Q: The target is a globin domain-containing protein from Rhodobacterales, or possibly one domain of it: MLTIQQITLVRNNFRRLAPVRLDALQEVYKRFAAMAPEFDGQYHTSLNDRGRTLESIIELSLLSLDHPGALFATLHGLGREYANYGSWKDTYDLISELIIDVFAEHTGDDWTIEHAHAWRTVLHFIAKGMLEGAKSRAVA

The starting minibinder is: DDDDDDYEEFLIKFLLYLLSNAIENGNDDLIDAVLRKASKSKKVIKKMMDKYPDNPEIIKKILKVVEEEKKKQ

In silico complex, binder last:
Amino acid sequence: MLTIQQITLVRNNFRRLAPVRLDALQEVYKRFAAMAPEFDGQYHTSLNDRGRTLESIIELSLLSLDHPGALFATLHGLGREYANYGSWKDTYDLISELIIDVFAEHTGDDWTIEHAHAWRTVLHFIAKGMLEGAKSRAVA
Amino acid sequence: DDDDDDYEEFLIKFLLYLLSNAIENGNDDLIDAVLRKASKSKKVIKKMMDKYPDNPEIIKKILKVVEEEKKKQ
């Protein structure tokens, strides 16, 4: 469960990053392609579109953190429709850690271990919702 | 061109799912926040209106938010 302090930390950090966070999230996918090239050839979307999609997932999730039941149900539905379980199962942790890395780099000296913990908690909650949805389609 | 379509469809679905779950739970603050985000896209607004044709309270909220957000331009 996220604490009020953790929600505040991630909302504030995300808002602060607004001028650069699309570029940062595009950088996530650039690093991902370098580190896991076996998954890169499966994308047909541009870096801009992938970055915008990831930004929207995070933004809308942060909007909903006070309502975790509604958020989880939403992520589950999206995961069922859009996520590939096999690919997500093997890659979500790397993508999450890359997001944390790029946000830390752009936050600079203001970044703390508590930022990392809060972001990891949020990103794991998002990924779990999507993964459970994807799993429900693959099992069904 | 196809890349923009994929992004737009994902955003639309995210907003529709979030709105539906917010309405189901009576989360008025979340409904308002979702509608304000959605108001930036005529396509999303149209799909939301089409989903709730028999719910005049939701239709009123959508139209009110769209009008308010136009005034901020």
């Amino acid at each position: 469960m996220l604490t009020i302090q953790q929600i505040t930390l991630v909302r504030n950090n995300f808002r602060r990053l607004a001028p650069v966070r699309l570029d940062a999230l595009q950088e996530v996918y650039k690093r991902f392609a370098a580190m896991a090239p076996e998954f890169d050839g499966q994308y047909h979307t541009s870096l801009n579109d992938r970055g915008r999609t990831l930004e929207s997932i995070i933004e809308l999730s942060l909007l909903s953190l006070d309502h975790p039941g509604a958020l989880f149900a939403t992520l589950h539905g999206l995961g069922r429709e859009y996520a590939n379980y096999g690919s997500w199962k093997d890659t979500y942790d790397l993508i999450s850690e890359l997001i944390i890395d790029v946000f830390a780099e752009h936050t600079g000296d203001d970044w703390t271990i508590e930022h990392a913990h809060a972001w990891r908690t949020v990103l794991h909650f998002i990924a779990k919702g999507m993964l459970e949805g994807a799993k429900s389609r693959a099992v069904a | 061109d196809d890349d923009d379509d994929d992004y737009e469809e994902f955003l639309i679905k995210f907003l529709l799912y979030l709105l539906s779950n917010a309405i189901e739970n009576g989360n008025d603050d979340l409904i308002d926040a979702v509608l304000r985000k959605a108001s930036k896209s005529k396509k999303v607004i149209k799909k939301m209106m089409d989903k709730y044709p028999d719910n005049p309270e939701i239709i009123k909220k959508i139209l009110k938010v769209v009008e308010e957000e136009k005034k901020k331009q």

A: All the structures and changes in binding discussed here are computed predictions, not measurements.

Q: What consequence does threonine in place of the binder's Asn21 have for binding?

A: Predicted binding becomes weaker. Asn21, in the first helix, rests against the target's Ala70 and hydrogen-bonds to Thr74. Threonine keeps both contacts, adding one with Ala73 and a hydrogen bond to the Ala70 backbone, so the contacts do not explain the decline.

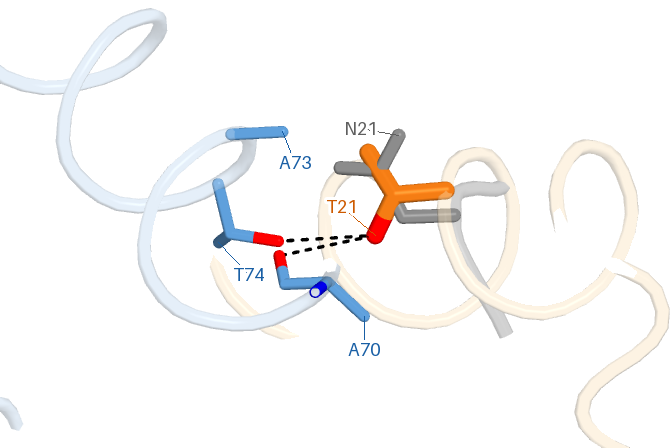
Threonine (orange) in place of Asn21 (gray), with the target's Ala70, Ala73 and Thr74 (blue). The close-ups each come from a single predicted structure, whose polar contacts are dashed; the text goes by what most predictions agree on, which may be fewer bonds.

Q: How would binding shift if the binder took on arginine in place of Leu18 and glutamate in place of Lys37?

A: It would likely weaken greatly, and no reliable complex emerges. Leu18 lies against the target's Ser64 and Thr74, while Lys37, in the second helix, forms a salt bridge with Glu59 and touches Leu60. Burying arginine could be costly, as could setting glutamate beside Glu59.

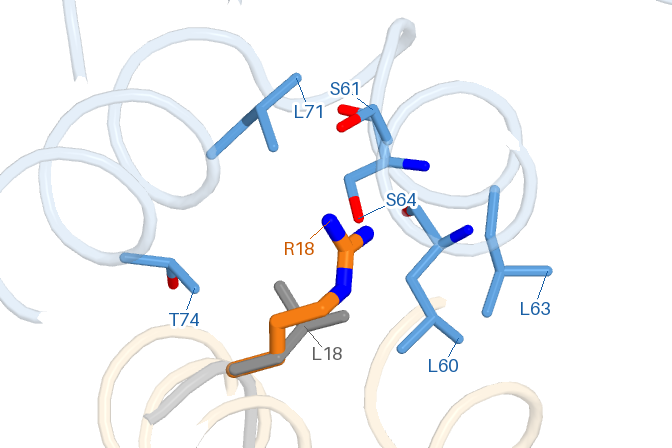
Arginine in place of Leu18, overlaid on the earlier pose, near the target's Leu60, Ser64 and Thr74.

Q: Consider phenylalanine in place of Tyr7 with arginine in place of Leu15. Does this raise, lower or preserve binding?

A: It lowers predicted binding. The ring at loop position 7 stays on the target's Thr53 but trades Asp49 for Arg52. Arg15 touches the target's Leu60 as leucine does, putting a charge beside a hydrophobic side chain. Either mutation could be responsible.

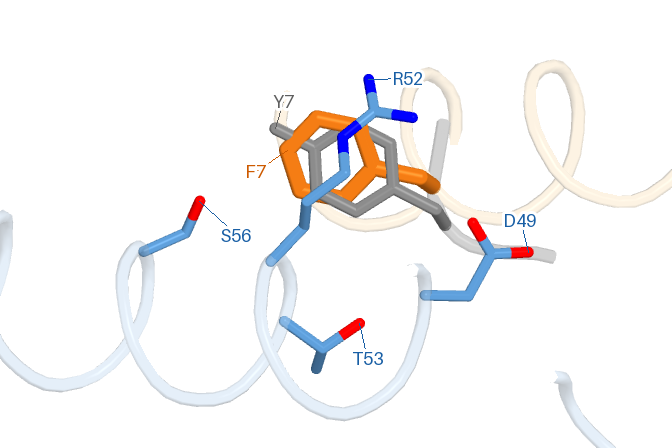
Phenylalanine in place of Tyr7, with the target's Asp49, Arg52, Thr53 and Ser56.

Q: Does phenylalanine in place of Tyr17, with lysine in place of Leu18, raise, lower or preserve binding?

A: It lowers predicted binding sharply, leaving no trustworthy pose. Tyr17 lies along the target's Thr74, Gly77 and Leu78 and hydrogen-bonds to Glu81 with a hydroxyl that phenylalanine lacks. Lysine again brings charge to position 18, a plausible but unproven cause.

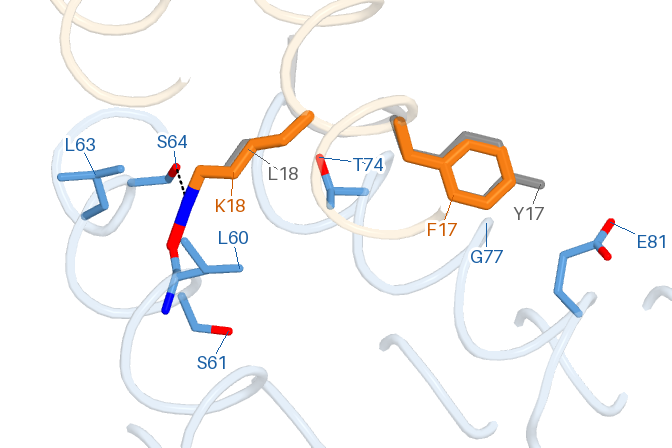
Phenylalanine in place of Tyr17 and lysine in place of Leu18, near the target's Ser64, Thr74 and Glu81.

Q: Evaluate phenylalanine in place of Tyr7 alone: better binder, worse or equivalent?

A: About equivalent, by prediction. The ring again moves from the target's Asp49 to Arg52 while keeping Thr53. The hydroxyl seems dispensable, which points to Arg15 as the problem in the earlier pair.

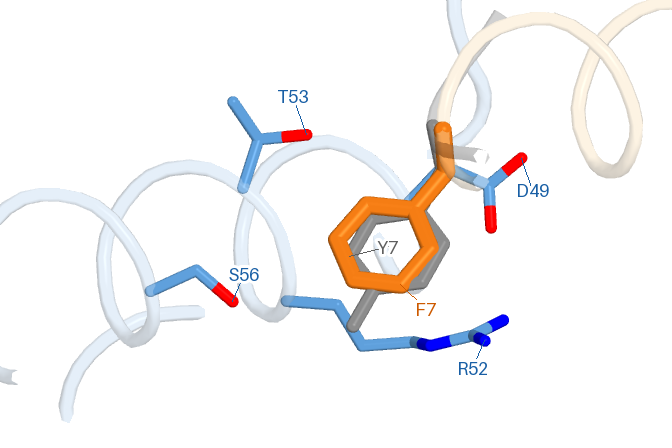
Phenylalanine in place of Tyr7, beside the target's Asp49, Arg52 and Thr53.

Q: What is the net effect of asparagine in place of Phe14 and isoleucine in place of Val34?

A: A large predicted loss, with no dependable placement of the binder. Phe14 nestles among the target's Ile57, Leu60, Thr74, Leu75 and Leu78, whereas Val34 only grazes Leu63. Small, polar asparagine in that hydrophobic pocket is the likelier cause, though neither mutation is isolated.

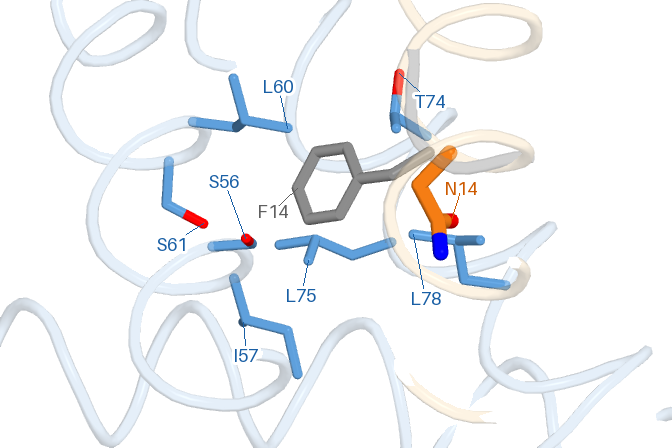
Asparagine in place of Phe14, overlaid on the earlier pose, among the target's Ile57, Leu60, Leu75 and Leu78.

Q: What does arginine in place of Tyr17 do to binding?

A: Predicted binding becomes much stronger, and this variant is now the best design so far. Arginine keeps only tyrosine's contact with the target's Thr74, losing Gly77, Leu78 and the hydrogen bond to Glu81. Meanwhile, the binder's Phe14 reaches Leu71, Leu18 moves from Thr74 to Leu60, and Glu9 meets Tyr82. A positive charge near Glu81 may help, but this model shows no salt bridge from Arg17, so the reason is uncertain.

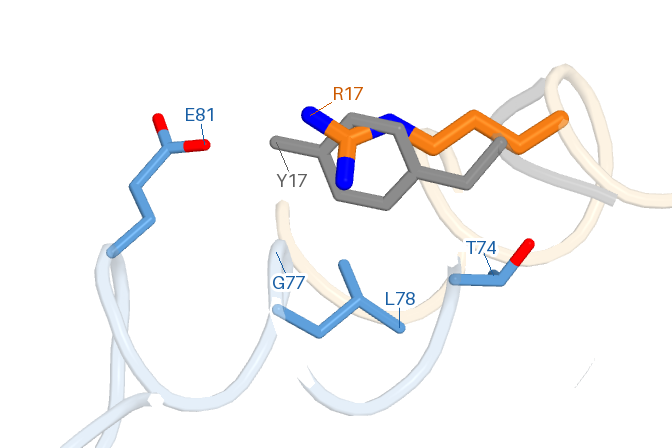
Arginine in place of Tyr17, with the target's Thr74, Gly77, Leu78 and Glu81.

Q: With Arg17 carried forward, how would binding shift with isoleucine in place of Leu18 and histidine in place of Leu30?

A: It would likely weaken a great deal. Ile18 keeps the target's Leu60 and adds Thr74. His30, in the second helix, hydrogen-bonds to Ser64 and touches His67, but gives up leucine's contacts with Leu60 and Leu63. Phe14 also loses the target's Leu71. The new polar bond may not repay the lost hydrophobic packing.

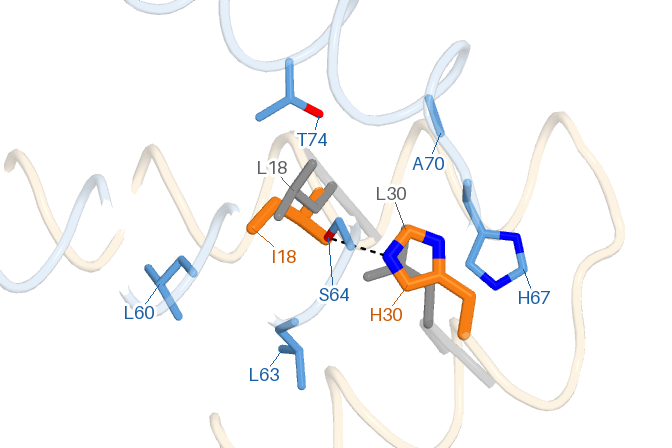
Histidine in place of Leu30 and isoleucine in place of Leu18, with the old binder overlaid on the new pose, near the target's Leu60, Ser64 and His67.

Q: Consider leucine in place of Asn25 and serine in place of Asn27. What happens to binding?

A: The pair lowers predicted binding. Asn25 rests on the target's His67, but leucine finds no lasting partner. In the adjoining loop, Ser27 hydrogen-bonds to His67, replacing asparagine's bond to the target's Leu63 backbone. The binder's Leu11 and Phe14 also lose contacts, so the cost may be spread out.

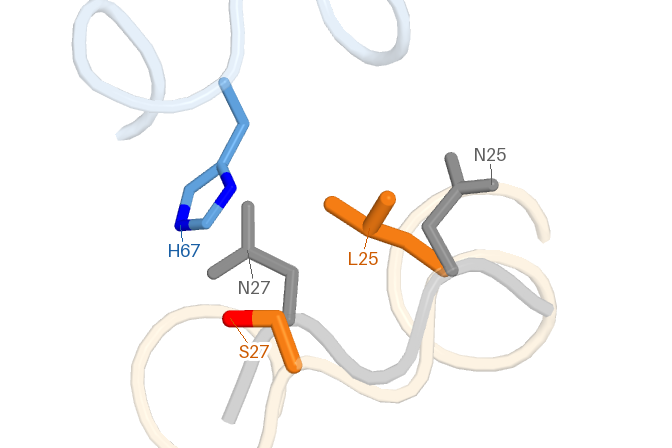
Leucine in place of Asn25 and serine in place of Asn27, with the old binder overlaid on the new pose, near the target's His67.

Q: Does arginine in place of Leu15, on its own, raise, lower or preserve binding?

A: It lowers predicted binding steeply, with no convincing complex. Leu15 only brushes the target's Leu60, so lost contact explains little. Charge may be unwelcome beside that leucine, or arginine may disturb the binder's own packing.

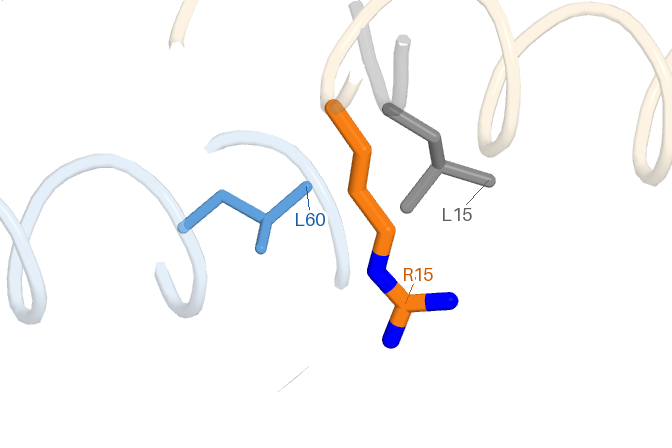
Arginine in place of Leu15, with the target's Leu60.

Q: Evaluate isoleucine in place of Leu11 with leucine in place of Asn27: better, worse or equivalent?

A: A better binder by prediction, and the new best design so far. Ile11 keeps the target's Ser56 and adds Thr53. Leu27 exchanges the hydrogen bond to the Leu63 backbone for contact with the His67 ring, and Arg17 shifts from Thr74 onto Gly77 and Leu78. Snugger nonpolar packing may explain the gain, but neither mutation can be credited alone.

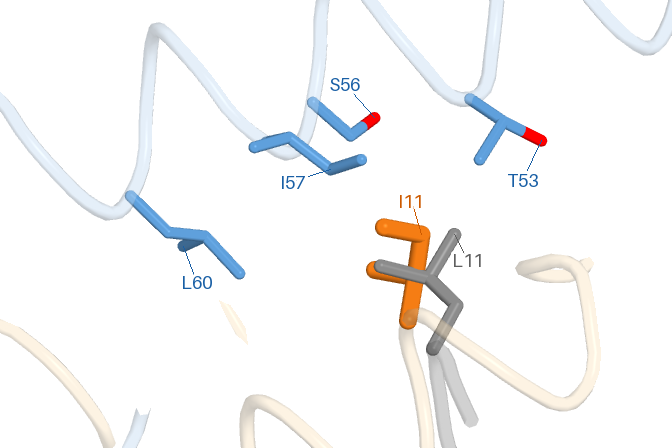
Isoleucine in place of Leu11, with the target's Thr53, Ser56, Ile57 and Leu60.

Q: Keeping Ile11, Arg17 and Leu27, what is the net effect of glycine in place of Tyr7 and asparagine in place of Lys13?

A: Essentially none is predicted, so neither is kept. Tyr7 has no stable target contact by now, and glycine just skims Thr53. Asn13 loses lysine's salt bridge to the target's Glu81 but still touches and hydrogen-bonds to Tyr82.

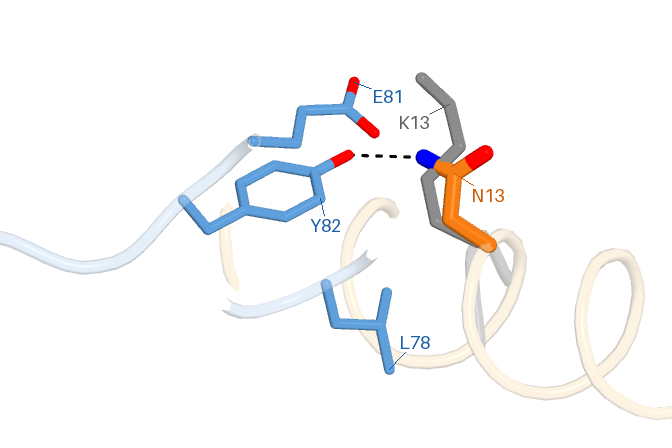
Asparagine in place of Lys13, with the target's Leu78, Glu81 and Tyr82.

Q: What follows from isoleucine in place of Val34 and asparagine in place of Lys37?

A: Predicted binding becomes much weaker, and the binder sits differently. Position 34 grazes the target's Leu78 instead of Leu63, while position 37 leaves Glu59 and Leu60 for Gly77. The lysine's salt bridge may help orient the second helix, though the bulkier Ile34 could also be to blame.

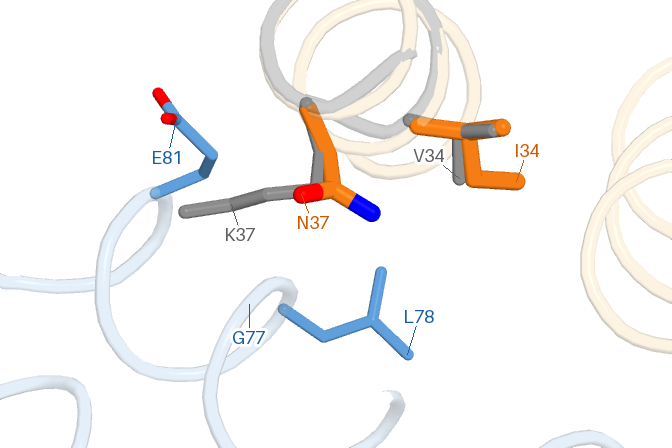
Asparagine in place of Lys37 and isoleucine in place of Val34, with the old binder overlaid on the new pose, near the target's Gly77, Leu78 and Glu81.

Q: How would binding shift with isoleucine in place of Arg17 and tyrosine in place of Leu30?

A: It would probably weaken considerably. In the best design so far, Arg17 lies over the target's Gly77 and Leu78 and does form a salt bridge with Glu81, whereas isoleucine reaches only Thr74. Tyr30 keeps Ser64 and His67 and adds a hydrogen bond to Ser64. The lost charge pair and the larger ring are both suspects.

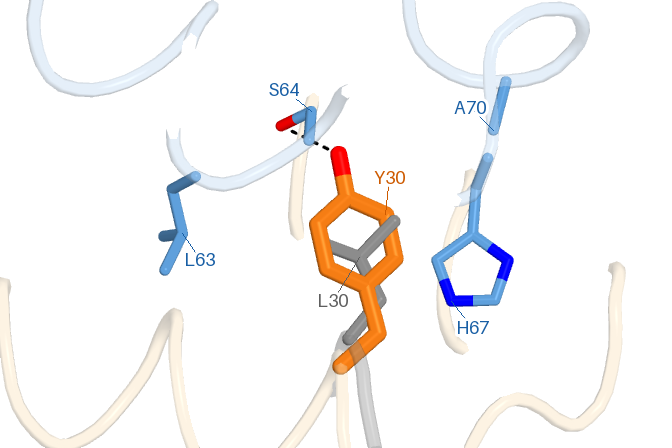
Tyrosine in place of Leu30, with the target's Leu63, Ser64, His67 and Ala70.

Q: Consider leucine back in place of Ile11, with tyrosine in place of Leu18. Is binding raised, lowered or preserved?

A: Lowered substantially, in the prediction. Leu11 loses the target's Thr53 and scarcely meets Ser56. Tyr18 adds contacts with Leu60 and Leu71 and hydrogen bonds to Ser64 and the backbone of Leu60 and Ser61, yet the binder's Phe10 loses Leu78 and Met130. The ring may gain its contacts by displacing the helix, though its effect is not isolated.

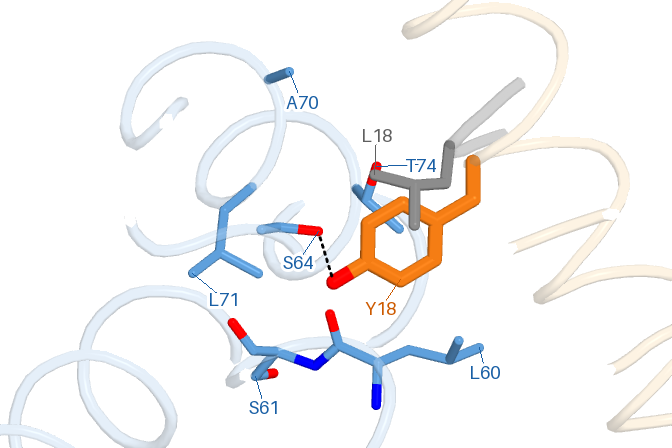
Tyrosine in place of Leu18, with the target's Leu60, Ser61, Ser64 and Leu71.

Q: Does asparagine in place of Lys13 alone raise, lower or preserve binding?

A: It roughly preserves predicted binding. The contacts with the target's Tyr82 again survive, while the salt bridge to Glu81 goes. That bridge seems expendable, perhaps because Arg17 also pairs with Glu81.

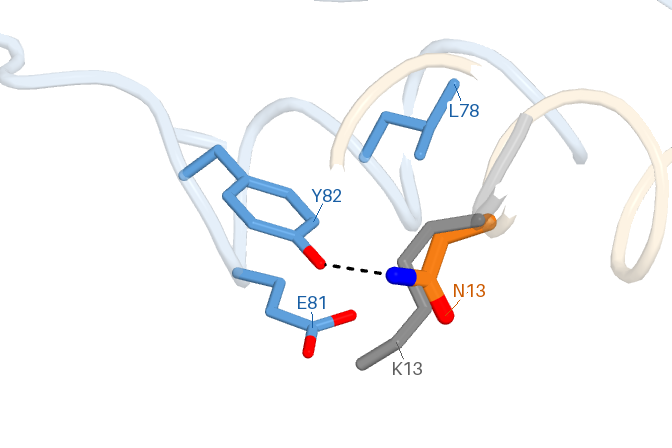
Asparagine in place of Lys13, beside the target's Glu81 and Tyr82.

Q: Evaluate tyrosine in place of Phe14: better, worse or equivalent?

A: A worse binder, by prediction. Tyrosine hydrogen-bonds to the side chain and backbone of the target's Ser61 but loses Ile57 and Leu71. Accommodating the hydroxyl probably spoils the ring's hydrophobic fit.

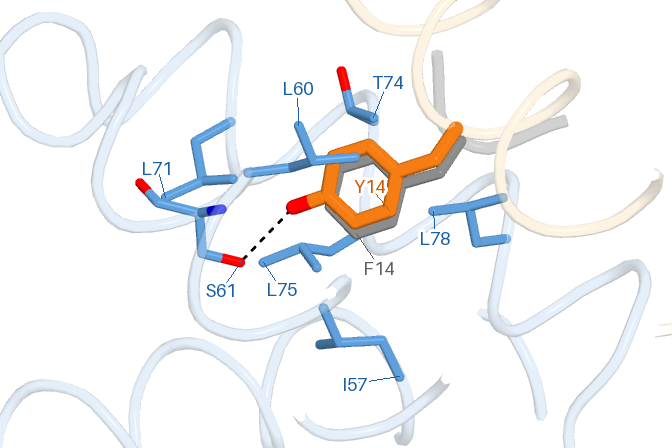
Tyrosine in place of Phe14, with the target's Ile57, Ser61, Leu71 and Leu78.

Q: Which design is best overall?

A: The one with isoleucine in place of Leu11, arginine in place of Tyr17 and leucine in place of Asn27. It has a confidently modelled interface and is predicted to bind far better than the start. Its sequence is: DDDDDDYEEFIIKFLLRLLSNAIENGLDDLIDAVLRKASKSKKVIKKMMDKYPDNPEIIKKILKVVEEEKKKQ

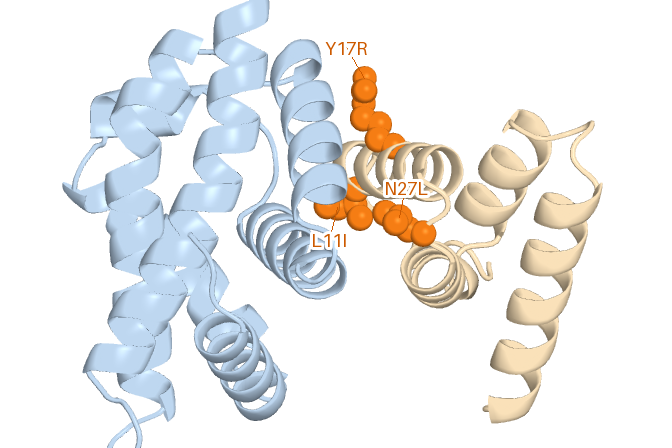
The final complex, with the target pale blue, the binder pale orange and the mutated side chains as orange spheres.

Q: What does this target want from a binder?

A: The predictions favor a hydrophobic center, with the binder's Phe14 among the target's Ile57, Leu60, Leu71, Leu75 and Leu78, flanked by Phe10 and Leu15. Leucine appears to suit positions 18 and 30 near the target's Ser64, although their replacements all come with a second mutation. Ile11 against the target's Thr53 and Ser56 and Leu27 against its His67 are favored as a pair.

Around that center, they favor arginine at 17 near the target's Glu81, the clearest single gain, along with asparagine at 21 by its Thr74 and probably lysine at 37 by its Glu59. Positions 7 and 13 tolerate the changes tried.

They disfavor polar groups at 14, positive charge at 15 and probably 18, and trading hydrophobic fit for extra hydrogen bonds.